User: The target is the bacterial Type I restriction modification DNA specificity domain-containing protein.
Target sequence: MGGKPFSNLCSIKHGFAFDGEFFSNEGKYVLLTPGNFYEDGGYRDRGDKQKYYSGEIPKDYILNCGDLLLAMTEQAAGLLGSPILVPESDKFLHNQRLGLVRKKPGVSWTTEFFFHVFNTQPVRKAIHANAAGAKVRHTSPTKIGEVVFHFPTSLLEQQRIVGCLNTLDDLITVQTKKLETLKAHKKGLMQQLFPSIEVVEA
Starting binder sequence: QEEEESEWEEEDFFKELLKFFRKQGENVEKLFKLTKSELEFLIQIIKTNNKYINIFLKLFPNSPYLYTYLR

The predicted pose of the binder on its target:
């Protein structure tokens, strides 16, 4: 089966235009922005810089765990089309700069698998190439829908691939933490051996 | 041809993945259960995703197989 445009497989819902008067630095409901998206994909917790919303919330714009969102705008290169999976239900709000990827009836794919598909370089480059705007780049459901990509259509194949990727992600996370720990240990040892000279990280 | 070179490179990359998993003590049976087409697609995702490329470069800076796949 050849490549298909994403418009045959999914629709993309626009977010809600939340009123800036009710933006807050605290609260129950997180107001997602493109700043919550890593360039390499995945949810970025903003910590003390996280936006919240204290106004009235339309229920259709409260997100569920595992919902797949795409960044629809960027002010810096590389963020456009970045995907996230929403971390938990009843906490995250679907803001207007974010596209919610929804499955069309009768098609077989999972949001976990499509997260990885949207995060591949060919798909990200195609989205960026079709983008509009000079200073603040943006895309649209129509432009994303025109992207063609080849992928396995069996849910079982998708599940096996995702399982391997999840295992690899876990291993990479463990190895990254080990490396950071070793670097911190090396820096501490150098400071003990040469207390009058600060250790420069390589 | 490109197909033969790509298939050779994919087999070498698969061996590096198996070695990496075995060093970490993880169950590698998931990789052995993949069909050829599933493995090819998995490798395509890994090779074209900056998250995995960047992490592999940090963990294995002198691996000749990573250099081949990254160009």
């Amino acid at each position: 089966m050849g490549g298909k445009p994403f418009s045959n497989l999914c629709s993309i819902k626009h977010g809600f235009a939340f009123d800036g008067e009710f933006f807050s630095n605290e609260g129950k409901y997180v107001l997602l922005t493109p700043g919550n998206f890593y360039e390499d994909g995945g949810y970025r917790d903003r910590g003390d810089k996280q936006k919240y919303y204290s106004g009235e919330i339309p229920k259709d714009y409260i997100l569920n765990c595992g919902d797949l969102l795409l960044a629809m705008t960027e002010q810096a290169a590389g963020l456009l089309g970045s995907p996230i999976l929403v971390p938990e239900s009843d906490k995250f709000l679907h803001n207007q700069r974010l596209g919610l990827v929804r499955k069309k009836p009768g098609v077989s794919w999972t949001t976990e698998f499509f997260f990885h598909v949207f995060n591949t370089q060919p798909v990200r480059k195609a989205i960026h190439a079709n983008a509009a705007g000079a200073k603040v780049r943006h895309t649209s459901p129509t432009k994303i829908g025109e992207v063609v990509f080849h992928f396995p259509t069996s849910l079982l194949e998708q599940q096996r691939i995702v399982g391997c990727l999840n295992t690899l992600d876990d291993l990479i996370t463990v190895q990254t933490k080990k490396l950071e720990t070793l670097k911190a240990h090396k820096k501490g040892l150098m400071q003990q051996l040469f207390p009058s000279i600060e250790v420069v990280e390589a | 041809q490109e197909e033969e070179e790509s298939e050779w490179e994919e087999e070498d990359f698969f061996k590096e993945l198996l070695k990496f998993f075995r060093k970490q003590g993880e169950n590698v049976e998931k990789l052995f259960k993949l069909t050829k087409s599933e493995l090819e697609f998995l490798i395509q995702i890994i090779k074209t995703n900056n998250k995995y490329i960047n992490i592999f470069l940090k963990l294995f800076p002198n691996s000749p197989y990573l250099y081949t796949y990254l160009r």
Every structure and every outcome discussed here comes from a structure prediction model; nothing has been measured in an assay.
The starting design is the first parent. The first candidate puts isoleucine in place of Phe56, in the binder's helix 4, where the phenylalanine rests against the target's Leu168 and Ile172. Is this mutation likely to make the binder stickier toward the target?

Reply: No, predicted stickiness is about unchanged, so the starting design remains the parent. Ile56 has no steady contact with the target in the model. Losing the ring's contacts at so little cost suggests that this position contributes only modestly.

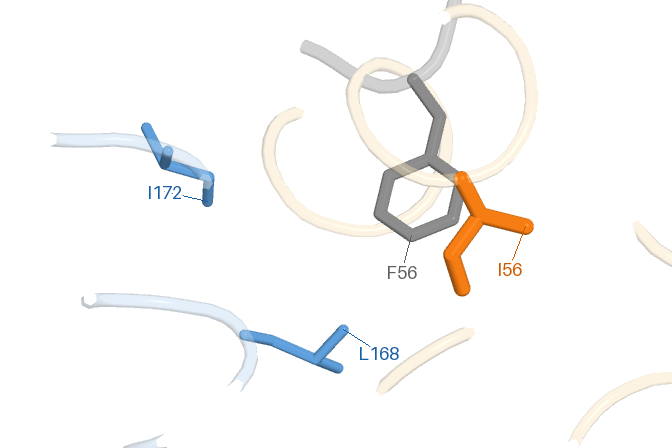
Isoleucine in place of Phe56, with the old side chain in gray, the new one in orange and the target's Leu168 and Ile172 in blue. In every panel, a dashed line is a polar contact in that particular model; the text follows the consensus of the predictions, so the two can differ.

User: The next candidate has threonine in place of Asn49, in the loop between helices 3 and 4. The asparagine only grazes the target's Asn119. What is this mutation predicted to do to the strength of the complex?

Reply: It strengthens it by a large margin in the prediction, so the Thr49 design becomes the parent. Thr49 itself still makes only marginal contact, now with the target's Asn119 and Thr120. Elsewhere, the binder's Phe21 gains contact with Thr167 and its Asn50 with Gln121. These small changes don't really explain so large a gain.

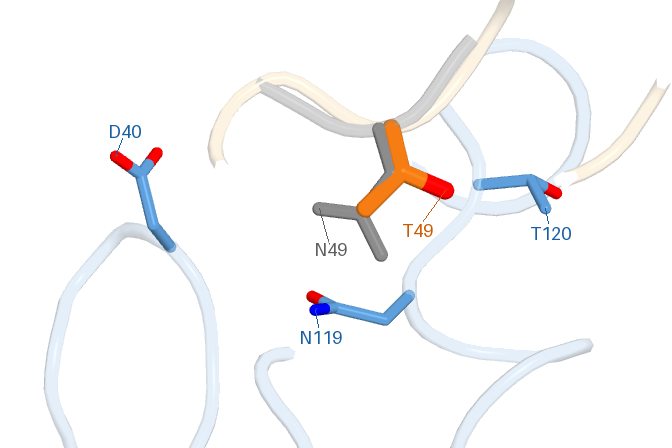
Threonine in place of Asn49, near the target's Asp40, Asn119 and Thr120.

User: On that parent, a candidate combines two mutations: tryptophan in place of Phe56, which touches the target's Leu168, and threonine in place of Arg71, at the binder's C-terminal end, whose backbone hydrogen-bonds to the target's Lys125. Would the pair be expected to help or hurt the interaction with the target?

Reply: Neither, really: the prediction comes out about level, and the parent stays. Neither Trp56 nor Thr71 keeps a steady contact with the target. Because the two changes came together, their separate effects can't be read, but the lost contacts appear to matter little overall.

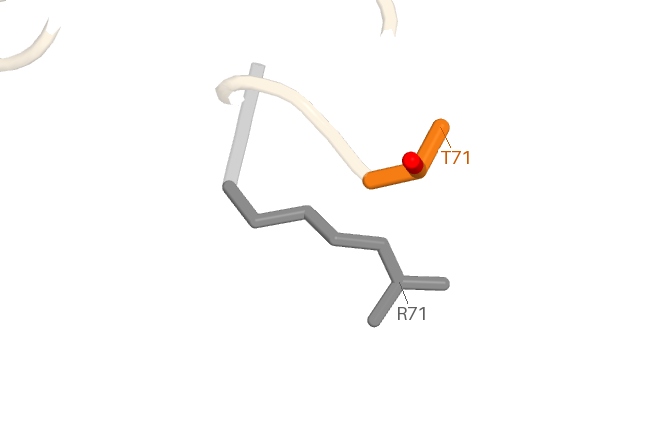
Threonine in place of Arg71, with the old binder laid onto the new pose and no target residue close enough to be drawn.

User: Now tyrosine in place of Leu34, in the loop between helices 2 and 3, where the leucine sits against the target's Arg160 and Cys164. Is this mutation likely to make the binder stickier?

Reply: No, it is predicted to be less sticky, and the parent stays. Tyr34 keeps both neighbors, and its side chain adds a hydrogen bond to the backbone of Arg160. However, the binder's Lys30 loses its hydrogen bond to Thr167, and Glu38 loses contact with Ile161. A likely reason is that the bulkier side chain disturbs its surroundings.

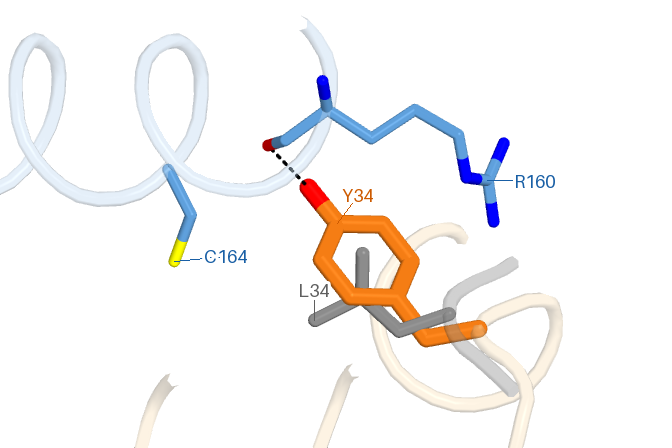
Tyrosine in place of Leu34, beside the target's Arg160 and Cys164.

User: The next candidate places phenylalanine at Leu31, in helix 2. The leucine touches the target's Cys164. What would this mutation be expected to do to the strength of the complex?

Reply: It strengthens it, according to the prediction, and the design with Thr49 and Phe31 becomes the parent. Phe31 reaches Cys164, Thr167 and Leu168, so the larger nonpolar side chain probably covers more of the surface. Asn54 also gains a hydrogen bond to the target's Asp40, although the binder's Phe20 gives up its contacts with Leu168 and Leu171.

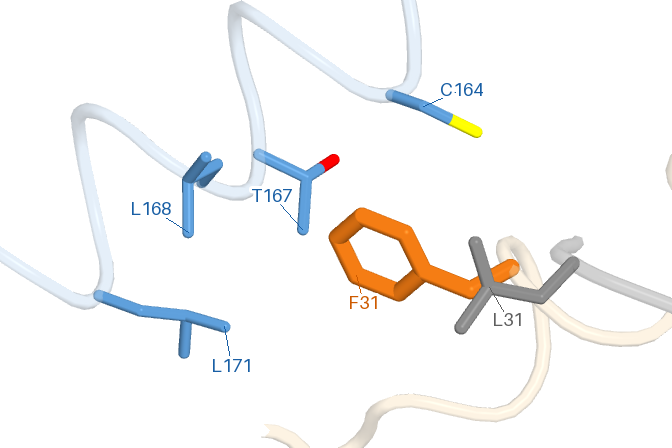
Phenylalanine in place of Leu31, with the target's Cys164, Thr167, Leu168 and Leu171.

User: Another paired candidate: tyrosine in place of Phe21 in helix 1, and histidine in place of Tyr52 in helix 4. Phe21 lies against the target's Leu168, Leu171 and Gln175. Tyr52 contacts Leu165, Leu168, Asp169 and Ile172, and hydrogen-bonds to Asp169. Would the two mutations be predicted to help or hurt?

Reply: Hurt, in the prediction, so the parent stays. Tyr21 gains side-chain hydrogen bonds to the backbone of Cys164 and Leu168, while His52 keeps its bond to Asp169 but loses contact with Leu165. The smaller ring at position 52 may cover less nonpolar surface, but the pair can't show which mutation is to blame.

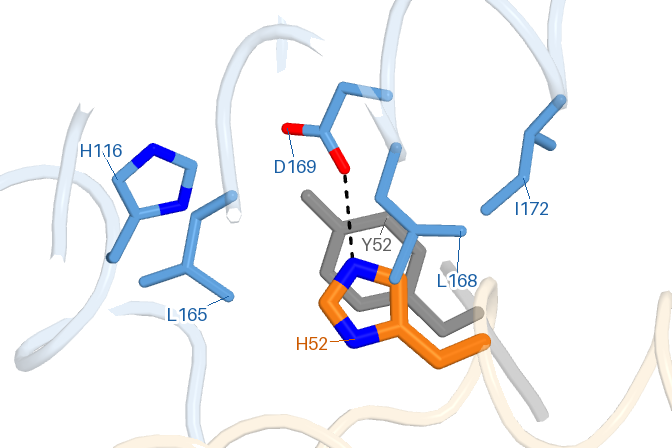
Histidine in place of Tyr52, among the target's His116, Leu165, Leu168, Asp169 and Ile172.

User: Back to Leu34, which still touches the target's Arg160 and Cys164 in the parent. This candidate has glutamine there. Is it likely to be stickier?

Reply: No, it is predicted to be far less sticky, and the parent stays. The model no longer places the binder with any confidence, so there are no new contacts to interpret. Glutamine is close to leucine in size but polar, which suggests that this spot needs a nonpolar side chain.

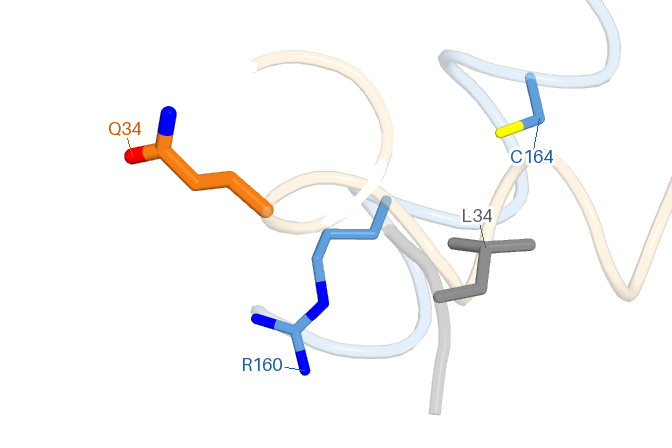
Glutamine in place of Leu34, laid onto the earlier design's pose near the target's Arg160 and Cys164.

User: Next, arginine in place of Glu38, in helix 3. The glutamate forms a salt bridge with the target's Arg160 and touches Ile161, but it also lies close to Glu157, which carries the same charge. What is the mutation predicted to do to the strength of the complex?

Reply: It weakens it severely in the prediction, and the parent stays. The binder settles in a different pose, where Arg38 pairs with Asp169 and hydrogen-bonds to His116. Reversing the charge would set arginine against Arg160 in the original pose, which probably helps to explain the shift.

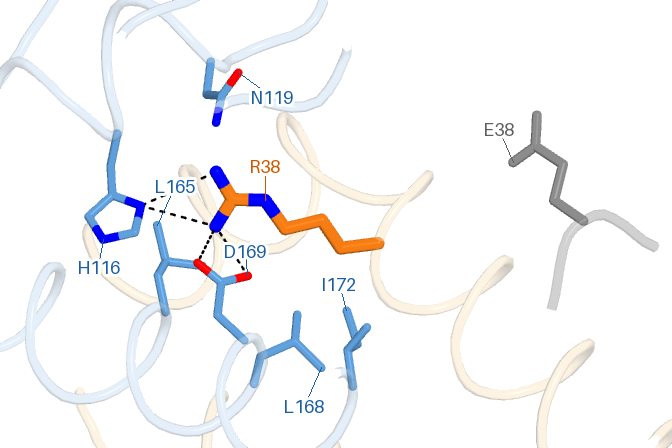
Arginine in place of Glu38, with the old binder laid onto the new pose and the target's His116, Asn119, Leu165, Leu168, Asp169 and Ile172 shown.

User: Then glutamate in place of Leu42, also in helix 3, where the leucine rests on the target's Cys164 and Leu165. Would this be expected to help or hurt the interaction?

Reply: Hurt, and badly, by the prediction; the parent stays. The model again fails to settle on a trustworthy placement. The likely reason is that a charged side chain is poorly suited to a spot where leucine met a largely nonpolar surface.

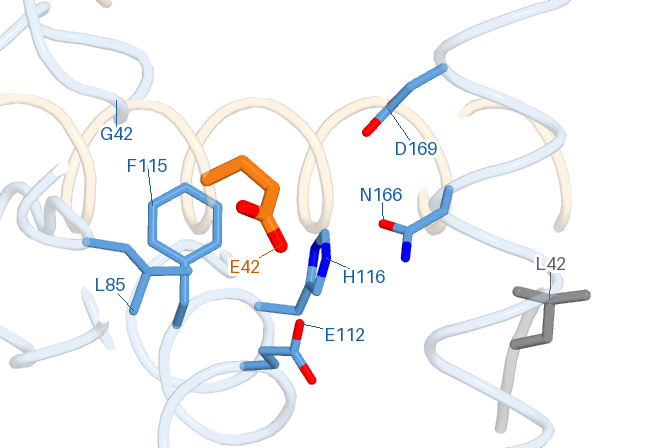
Glutamate in place of Leu42, laid onto the earlier design's pose, with nearby target residues including Glu112, Phe115, His116 and Asp169.

User: A milder change at Glu38 is asparagine, which is polar but uncharged. The parent's glutamate still has its salt bridge to Arg160 and its contacts with Glu157 and Ile161. Is this candidate likely to be stickier?

Reply: No, it is predicted to be less sticky, though the drop is smaller than with arginine. The parent stays. Asn38 hydrogen-bonds to Glu157 and still touches Ile161, but the salt bridge is gone. Together, the two candidates suggest that a negative charge opposite Arg160 is worth keeping, even with Glu157 nearby.

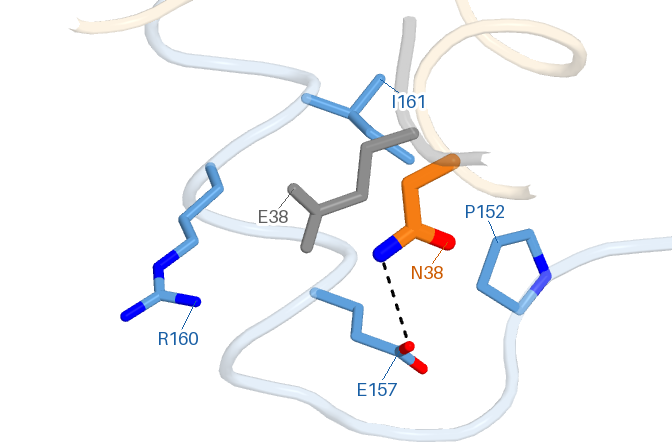
Asparagine in place of Glu38, near the target's Pro152, Glu157, Arg160 and Ile161.

User: Now leucine in place of Phe21 alone. The phenylalanine contacts the target's Leu168, Leu171 and Gln175. What does the prediction say this does to the strength of the complex?

Reply: Nothing notable, so the parent stays. Leu21 keeps only the contact with Leu168, and the binder's Asn54 loses its hydrogen bond to Asp40. Gln24 and Glu26 gain contacts with Leu171 and Thr167, which may offset some of the loss. A smaller nonpolar side chain seems tolerable here.

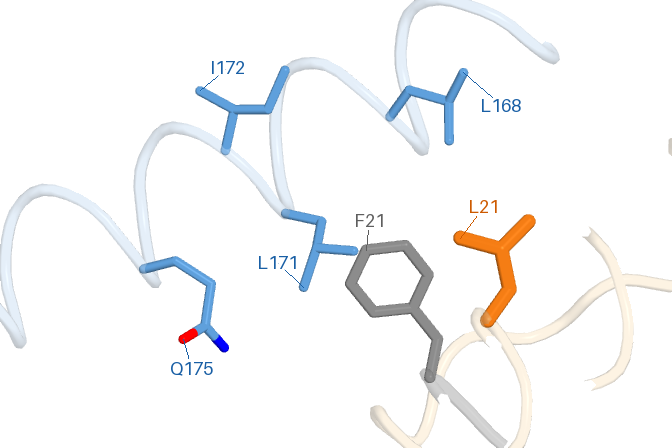
Leucine in place of Phe21, with the target's Leu168, Leu171, Ile172 and Gln175.

User: The next candidate has tryptophan in place of Val28, in the loop between helices 1 and 2. The valine has only marginal contact with the target's Leu171. Would this mutation be predicted to help or hurt?

Reply: Hurt, in the prediction, and the parent stays. Trp28 does touch Thr167 and Leu168, but Phe31 loses its contact with Leu168 and Phe56 loses Ile172. The large side chain probably competes with Phe31 for the same patch.

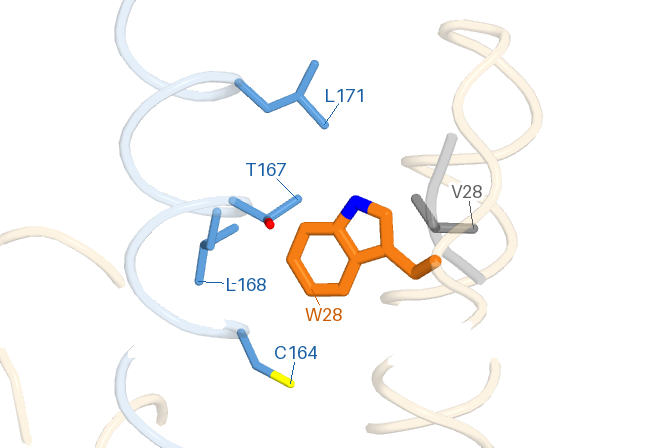
Tryptophan in place of Val28, near the target's Cys164, Thr167, Leu168 and Leu171.

User: What about tyrosine in place of Gln24, in helix 1, where the glutamine touches the target's Gln175? Is this likely to be stickier?

Reply: No, it is predicted to be less sticky, and the parent stays. Tyr24 contacts both Leu171 and Gln175, yet Phe31 loses Thr167 and Leu168. As with Trp28, local gains from a bulkier side chain may come at the expense of Phe31.

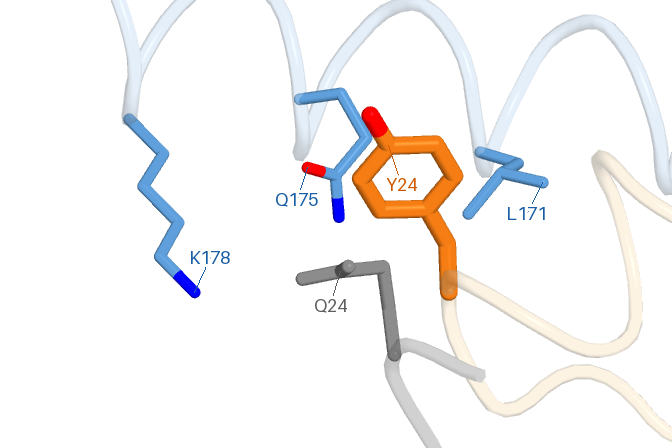
Tyrosine in place of Gln24, beside the target's Leu171, Gln175 and Lys178.

User: This candidate carries two mutations: methionine in place of Gln1, at the start of the chain, and alanine in place of Glu10, in helix 1. Neither old residue has a steady contact with the target. What would the pair be expected to do to the strength of the complex?

Reply: It strengthens it in the prediction, so the design with Met1, Ala10, Phe31 and Thr49 becomes the parent. Neither new residue touches the target steadily, so the contacts don't explain the gain, and it can't be divided between the two mutations.

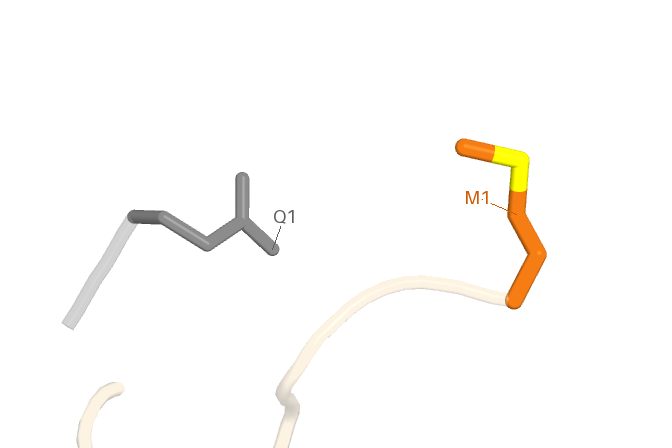
Methionine in place of Gln1, with the old binder laid onto the new pose and no target residue close enough to be drawn.

User: On this parent, asparagine replaces Phe21, which lies against the target's Leu168 and Leu171. Would that be predicted to help or hurt?

Reply: Hurt, by a large margin in the prediction; the parent stays. Asn21 keeps Leu171 but loses Leu168, while Ile46 loses Leu165 and Asn54 loses its hydrogen bond to Asp40. Since leucine was tolerated here, the polarity of asparagine is a likelier culprit than the loss of the ring.

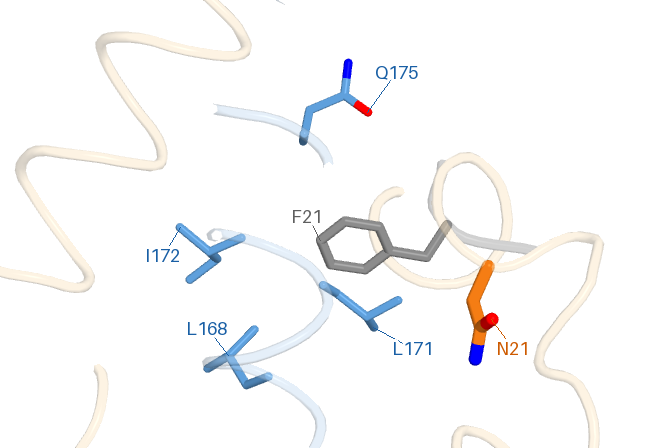
Asparagine in place of Phe21, with the target's Leu168, Leu171, Ile172 and Gln175.

User: And leucine in place of Ile55, in helix 4, where the isoleucine touches the target's Ile172? Is that likely to be stickier?

Reply: No, it is predicted to be less sticky, and the parent stays. Leu55 still touches Ile172, but Phe31 loses Leu168, Ile45 loses His116 and Ile46 loses Leu165. The two side chains are alike in size and polarity, so the difference in shape may matter, though the contacts don't settle it.

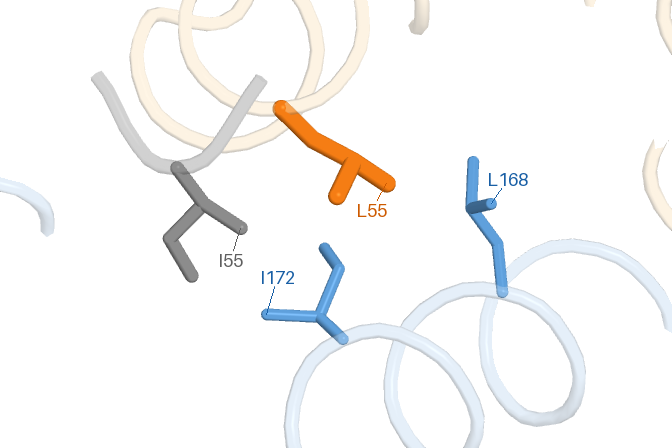
Leucine in place of Ile55, near the target's Leu168 and Ile172.

User: Which design is the overall best, and what does this target want from a binder?

Reply: The overall best is the last parent, predicted to be far better than the starting design. It carries methionine at position 1, alanine at 10, phenylalanine at 31 and threonine at 49.
Final binder sequence: MEEEESEWEAEDFFKELLKFFRKQGENVEKFFKLTKSELEFLIQIIKTTNKYINIFLKLFPNSPYLYTYLR

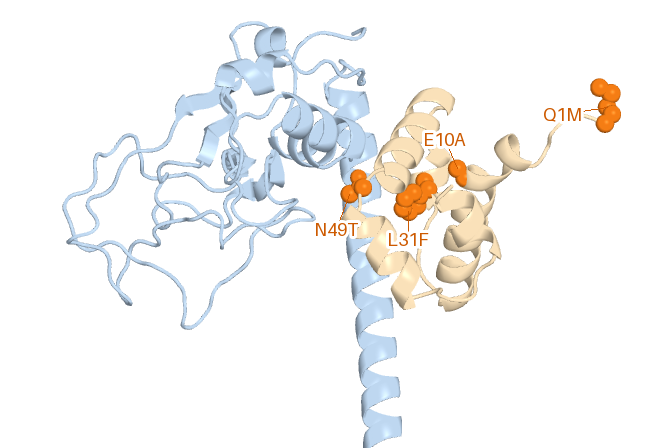
The whole final complex, with the target in pale blue, the binder in pale orange and the side chains that differ from the start as orange spheres.

The predictions favor a nonpolar face on the binder against the target's Cys164, Leu165, Leu168, Leu171 and Ile172. Position 21 accepts phenylalanine or leucine but not asparagine; tyrosine was tried only alongside the change at Tyr52, so its own effect is unknown. Phenylalanine is favored over leucine at position 31, and leucine at 34 over both tyrosine and glutamine. Leu42 should not become glutamate, and isoleucine is preferred to leucine at 55. Position 56 looks forgiving, although tryptophan was tested there only with a second change.

Charge matters around that face. Glu38 is best kept opposite the target's Arg160, since both asparagine and arginine are predicted to be worse. Lys51 and Tyr52 both engage Asp169 in the final model; Lys51 was never varied, and Tyr52 only as part of a pair. Phe41, which meets the target's Phe113, Phe149, Phe151, Pro152 and Ile161, is also untested.

The predictions favor avoiding polar or charged replacements at the nonpolar contacts, and added bulk at 24, 28 and 34, where new contacts did not make up for what was lost. The gains from Thr49 and from the Met1 and Ala10 pair are worth keeping, but their causes remain unclear.